A minibinder against a bacterial Mut7-C RNase domain protein

The target is a bacterial protein containing a Mut7-C RNase domain. Its binding site spans helices, a strand and nearby loops, and mixes aromatic and aliphatic side chains with several arginines.

Target sequence: MPRFLTDVMLERLARWLRVLDVDVESAGARAPDRDLVRRAAAERRVLLTRDRRLPGEHRAAPGEHLVVRSAAPLAHLAEVVQRFGIRAPAELFTRCLLCNVPLEPGPGVGVAQPARRCPRCGRLYWEGSHTRRMRAALARVLGDTPGA

The starting binder is a helical protein of 93 residues: GAKLLLEVMKEEDPELFEFFKKAVREAKSEKEVKDIMENFFTLFFLSNEDLMEELFKKAEELKDVYDTVIYGSLDSEEFDKLYEEVVEFIAQQ

All structures and outcomes here are computational predictions for the interface, not measurements. Each design edits the incumbent, the best binder so far, and is compared with it.

The first design is D13P+E15Q. The binder's Asp13 and Glu15 hydrogen-bond to target Ser129 and form salt bridges with Arg133 and Arg132, respectively. The change is predicted to hurt binding severely, and no reliable complex emerges. Lost charge pairing or a proline-constrained loop could be responsible, but the edits cannot be separated.

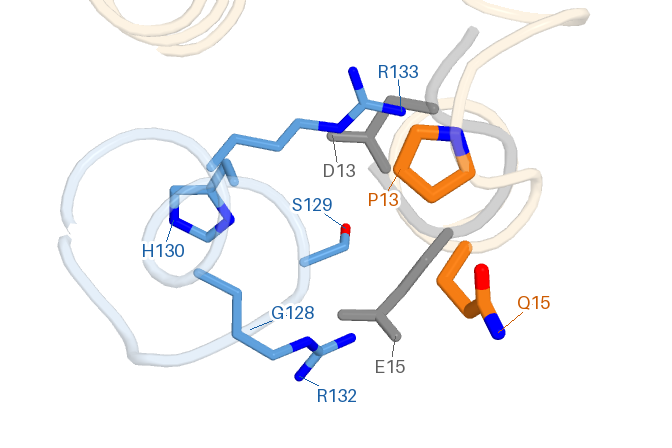
D13P+E15Q overlaid on the earlier pose near target Ser129, Arg132 and Arg133, with old side chains gray, new ones orange and target residues blue. Only one of the repeated predictions is pictured each time, with dashes for its possible hydrogen bonds; the description keeps to bonds found in a majority of the models.

N39H edits the binder's third helix, where Asn39 rests against target Arg123 and hydrogen-bonds to the Leu124 backbone. It makes predicted binding stronger. His39 keeps both interactions and adds contact with Tyr125, probably because its ring covers more of the strand while still offering a polar nitrogen. This design becomes the incumbent.

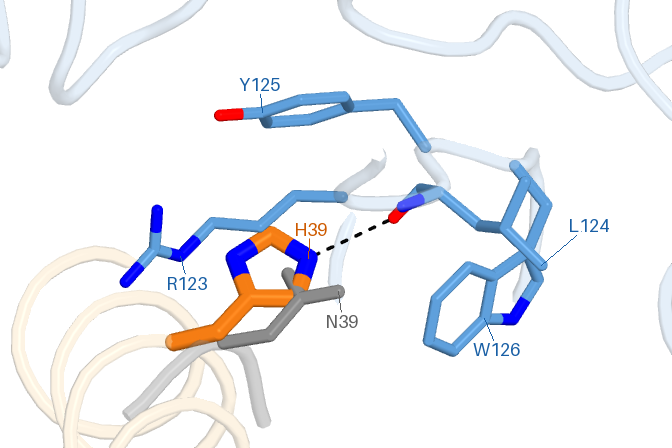
N39H beside target Arg123, Leu124 and Tyr125.

D35N removes the charge from binder Asp35, which forms a salt bridge with target Arg123. Computed binding is essentially unchanged, and the edit is dropped. Asn35 only grazes the arginine, but binder Glu38 still pairs with it, which may make the lost bridge dispensable.

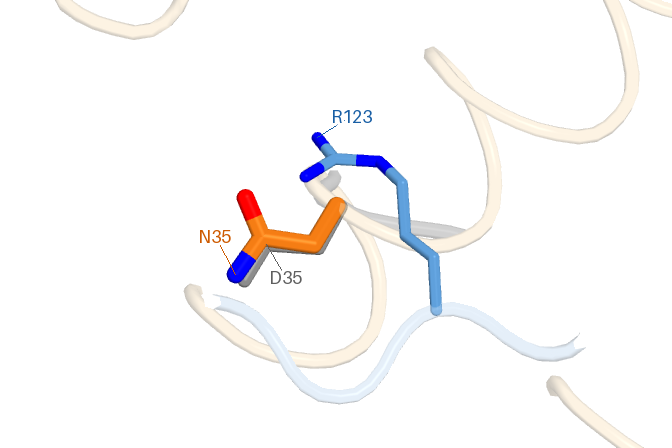
D35N beside target Arg123.

In L46M+Y66H, the binder's Leu46 starts against target Arg15, Trp16 and Met134, while its Tyr66 touches and hydrogen-bonds to Arg12. With these edits, binding is likely to be better. Met46 keeps the leucine's partners and also reaches Leu97, and His66 stays against Arg12 without the hydrogen bond. Flexible methionine may fill this largely nonpolar patch more fully, though neither edit is tested alone. Both join His39 in the incumbent.

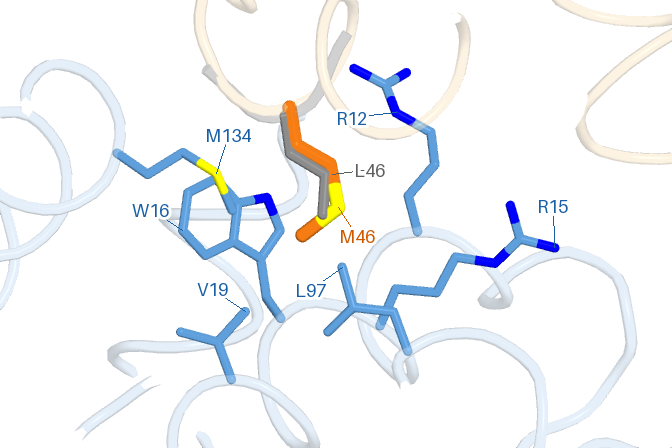
L46M among target Arg15, Trp16, Leu97 and Met134.

E12Y replaces a first-helix binder residue whose backbone hydrogen-bonds to target Arg133. The change is predicted to be neutral and is not kept. Tyr12 makes the same bond, as suits an interaction that needs no particular side chain, although binder Asn48 loses its own bond to Arg133.

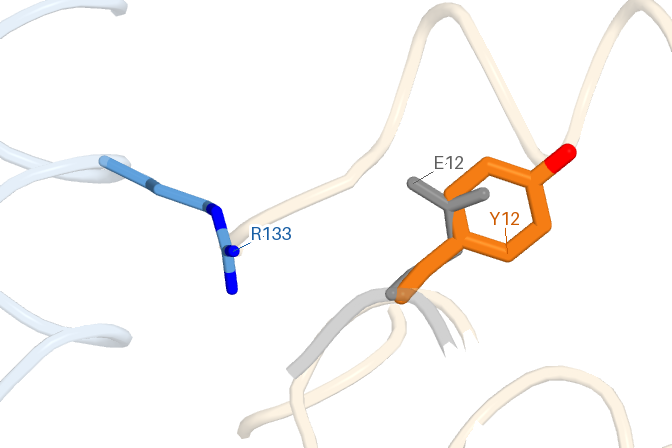
E12Y beside target Arg133.

E49L alters the binder's fourth helix, where Glu49 hydrogen-bonds to target Trp16 and lies against it and Pro73. Modelled binding is about the same, so Glu49 stays. Leu49 touches Trp16 and Leu74, and this nonpolar contact may offset the missing hydrogen bond.

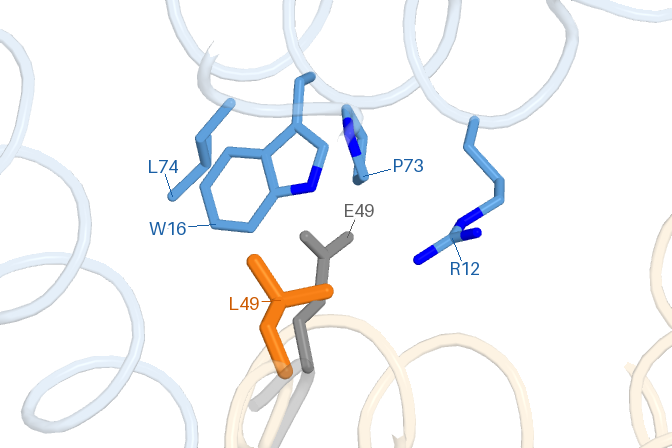
E49L near target Trp16, Pro73 and Leu74.

F19Q changes binder Phe19, which leans on target Val109 and Trp126 from the second helix. Relative to the incumbent, predicted binding holds level, and the edit is set aside. Gln19 meets the same partners, suggesting that an aromatic ring is not essential here.

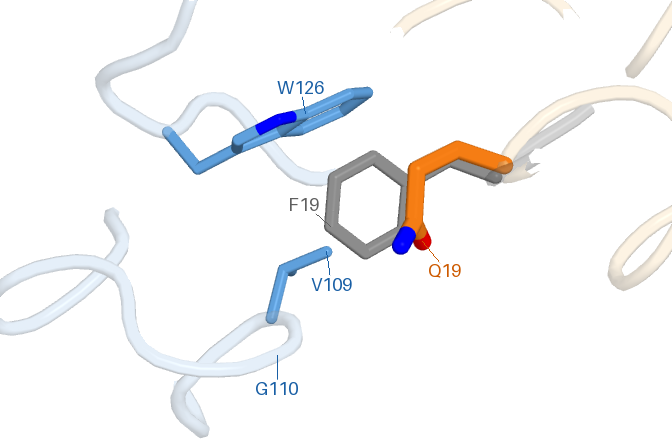
F19Q near target Val109 and Trp126.

D50W acts on binder Asp50, which paired with target Arg140 at the start but has no lasting contact in the incumbent. Binding is likely to be comparable, and Asp50 remains. Trp50 reaches Leu74, Ala137, Arg140 and Val141, and the contacts do not explain why this extra coverage brings no gain.

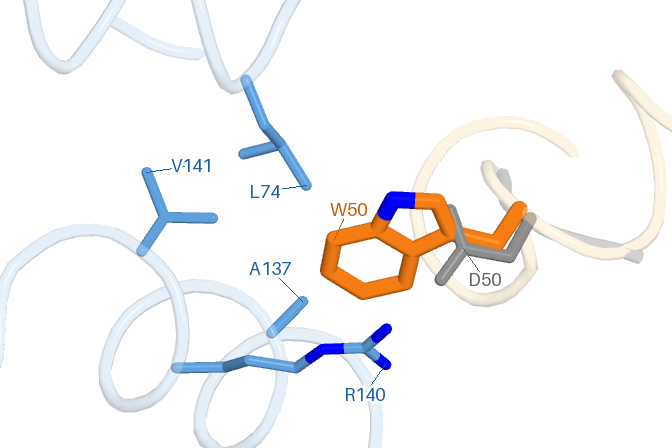
D50W near target Leu74, Ala137, Arg140 and Val141.

N48D puts a charge on binder Asn48, a loop residue that hydrogen-bonds to target Arg133. The change is predicted to hurt binding and is rejected. Asp48 forms no stable contact despite the nearby arginine, and binder Ser47 loses touch with Met134. Since E12Y lost the same hydrogen bond harmlessly, a disturbed loop may matter more than that bond alone.

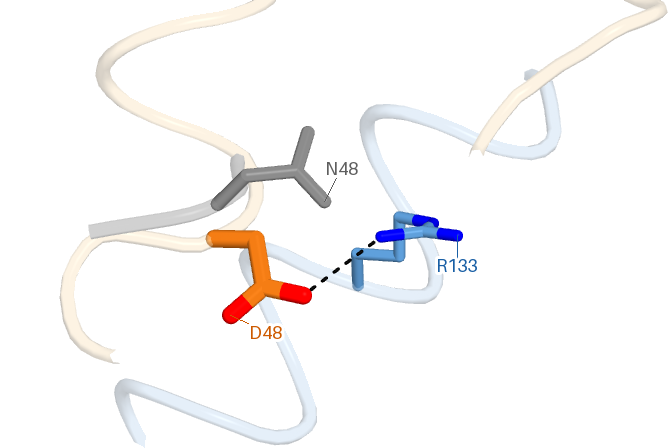
N48D near target Arg133.

H39E+H66Y replaces binder His39, which spans target Arg123 to Tyr125, and restores tyrosine where His66 touches Arg12. The pair makes predicted binding weaker. Tyr66 regains its hydrogen bond, while Glu39 retains only contact with Arg123. Losing Tyr125 and the Leu124 backbone bond is a plausible cause, though the edits are not separated. Both histidines stay.

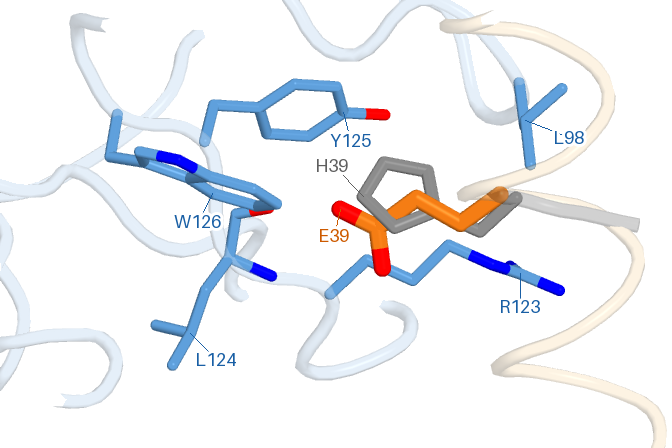
H39E beside target Arg123, Leu124 and Tyr125.

F19L+M46R alters binder Phe19, next to target Val109 and Trp126, and Met46, next to Arg15, Trp16, Leu97 and Met134. Computed binding is greatly weakened, with no trustworthy placement of the binder, and the pair is discarded. A positive charge in a nonpolar patch beside Arg15 is the likelier culprit, given that position 19 tolerated glutamine, but neither edit is isolated.

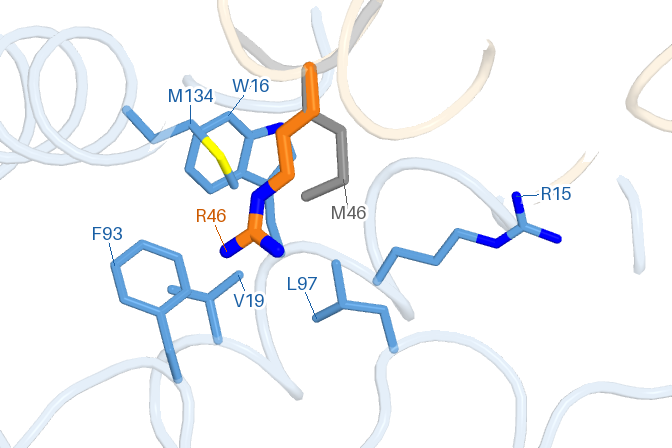
M46R overlaid on the earlier pose among target Arg15, Trp16, Leu97 and Met134.

S47T adds a methyl group to binder Ser47, which nestles against target His130, Arg133 and Met134. Binding is likely to be poorer, so serine stays. Thr47 keeps those neighbours, but binder Met46 loses Met134 and Glu49 shifts its packing from Trp16 to Leu74. The branched side chain may nudge the binder out of position.

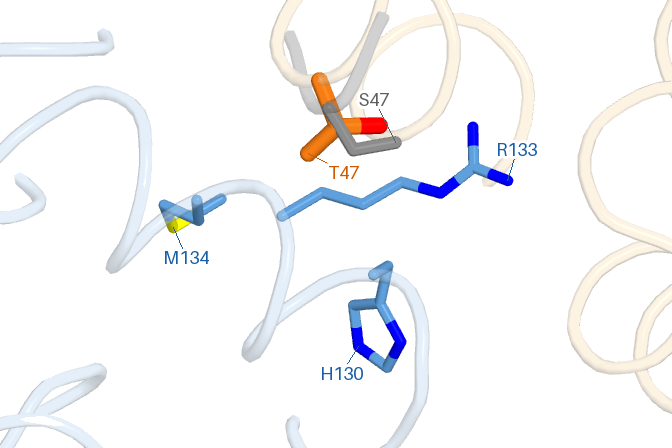
S47T against target His130, Arg133 and Met134.

S47H places a ring at that same serine, facing the same target residues. This change is also predicted to hurt binding and is dropped. His47 preserves the local contacts, and some new ones appear elsewhere, but binder Asn48 releases Arg133 and Glu49 leaves Trp16. Both results suggest little room for anything larger than serine.

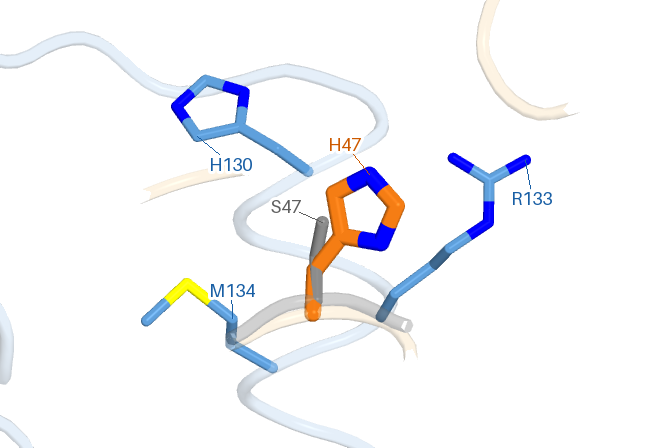
S47H against target His130, Arg133 and Met134.

M46Y puts an aromatic ring where binder Met46 meets target Arg15, Trp16, Leu97 and Met134. It makes modelled binding weaker, and methionine is retained. Tyr46 gains contact with Arg12, including a hydrogen bond to its backbone, but loses Leu97. The rigid ring probably fits this patch less well than an aliphatic chain.

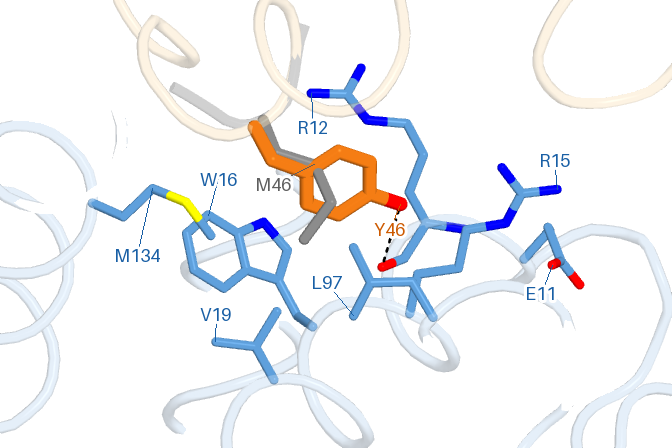
M46Y among target Arg12, Arg15, Trp16, Leu97 and Met134.

D50S shortens binder Asp50, which has no persistent partner on the target. Predicted binding is about unchanged, and the edit is not adopted. Ser50 likewise finds no partner. With acidic, bulky and small residues faring alike, this position appears to contribute little.

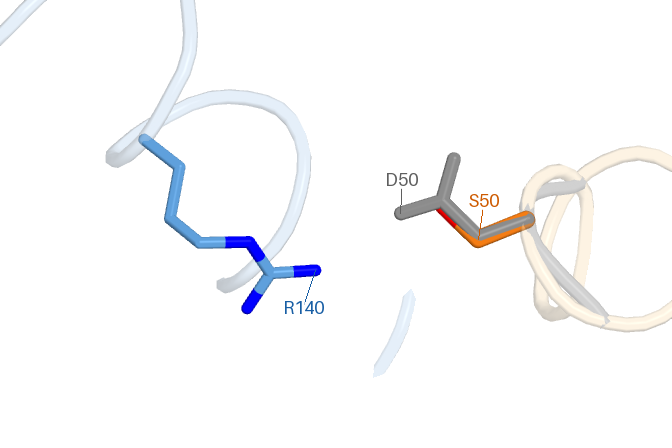
D50S near target Arg140.

E38M replaces binder Glu38, which touches target Leu98 and forms a salt bridge with Arg123. Binding is likely to be comparable, and the incumbent stands. Met38 only brushes both residues, so this bridge too seems individually dispensable.

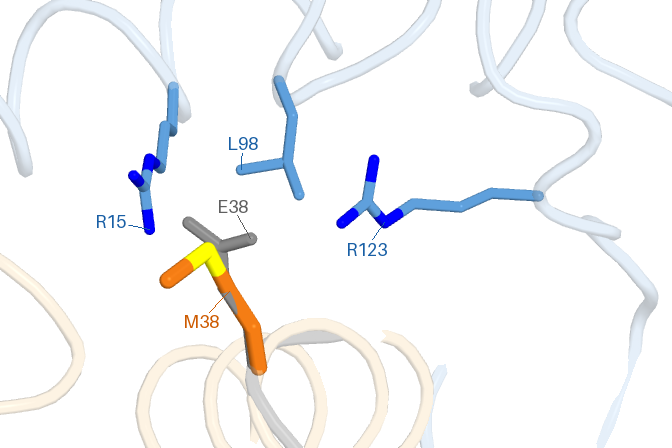
E38M near target Leu98 and Arg123.

The best design carries N39H+L46M+Y66H. It is predicted to bind far better than the starting binder, and its interface is modelled with confidence.

Final sequence: GAKLLLEVMKEEDPELFEFFKKAVREAKSEKEVKDIMEHFFTLFFMSNEDLMEELFKKAEELKDVHDTVIYGSLDSEEFDKLYEEVVEFIAQQ

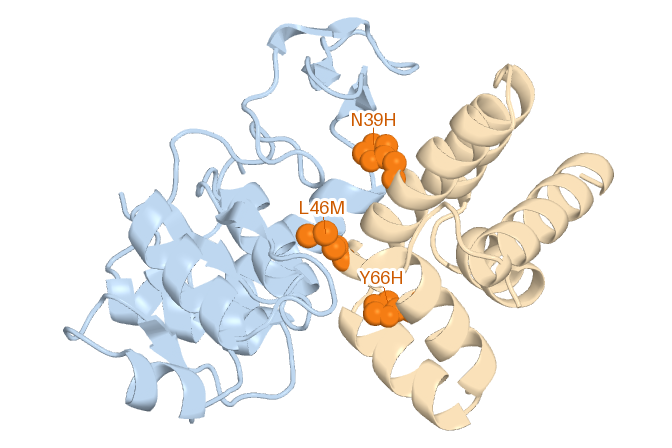
The final complex, with the target pale blue, the binder pale orange and side chains that differ from the start shown as orange spheres.

The predictions favor a binder anchored by its third helix. They prefer histidine at position 39, covering target Tyr125 and bonding to the Leu124 backbone, flexible nonpolar methionine at 46, between Trp16, Leu97 and Met134, and small serine at 47, followed by uncharged Asn48. Histidine at 66 accompanies a gain, but its own share is unknown. The binder's acidic Asp13 and Glu15 are best kept opposite Arg133 and Arg132. Its Leu16, Phe40 and Leu43 supply nonpolar contact with Trp126, though they were never varied.

Binder positions 12, 19, 35, 38, 49 and 50 tolerate the single edits tried. The predictions disfavor extra bulk at 47, tyrosine at 46 and aspartate at 48 and, on the weaker evidence of paired edits, arginine at 46 and glutamate at 39. Despite the target's many arginines, an added acid is no assurance of better predicted binding, and a close fit appears to count for more.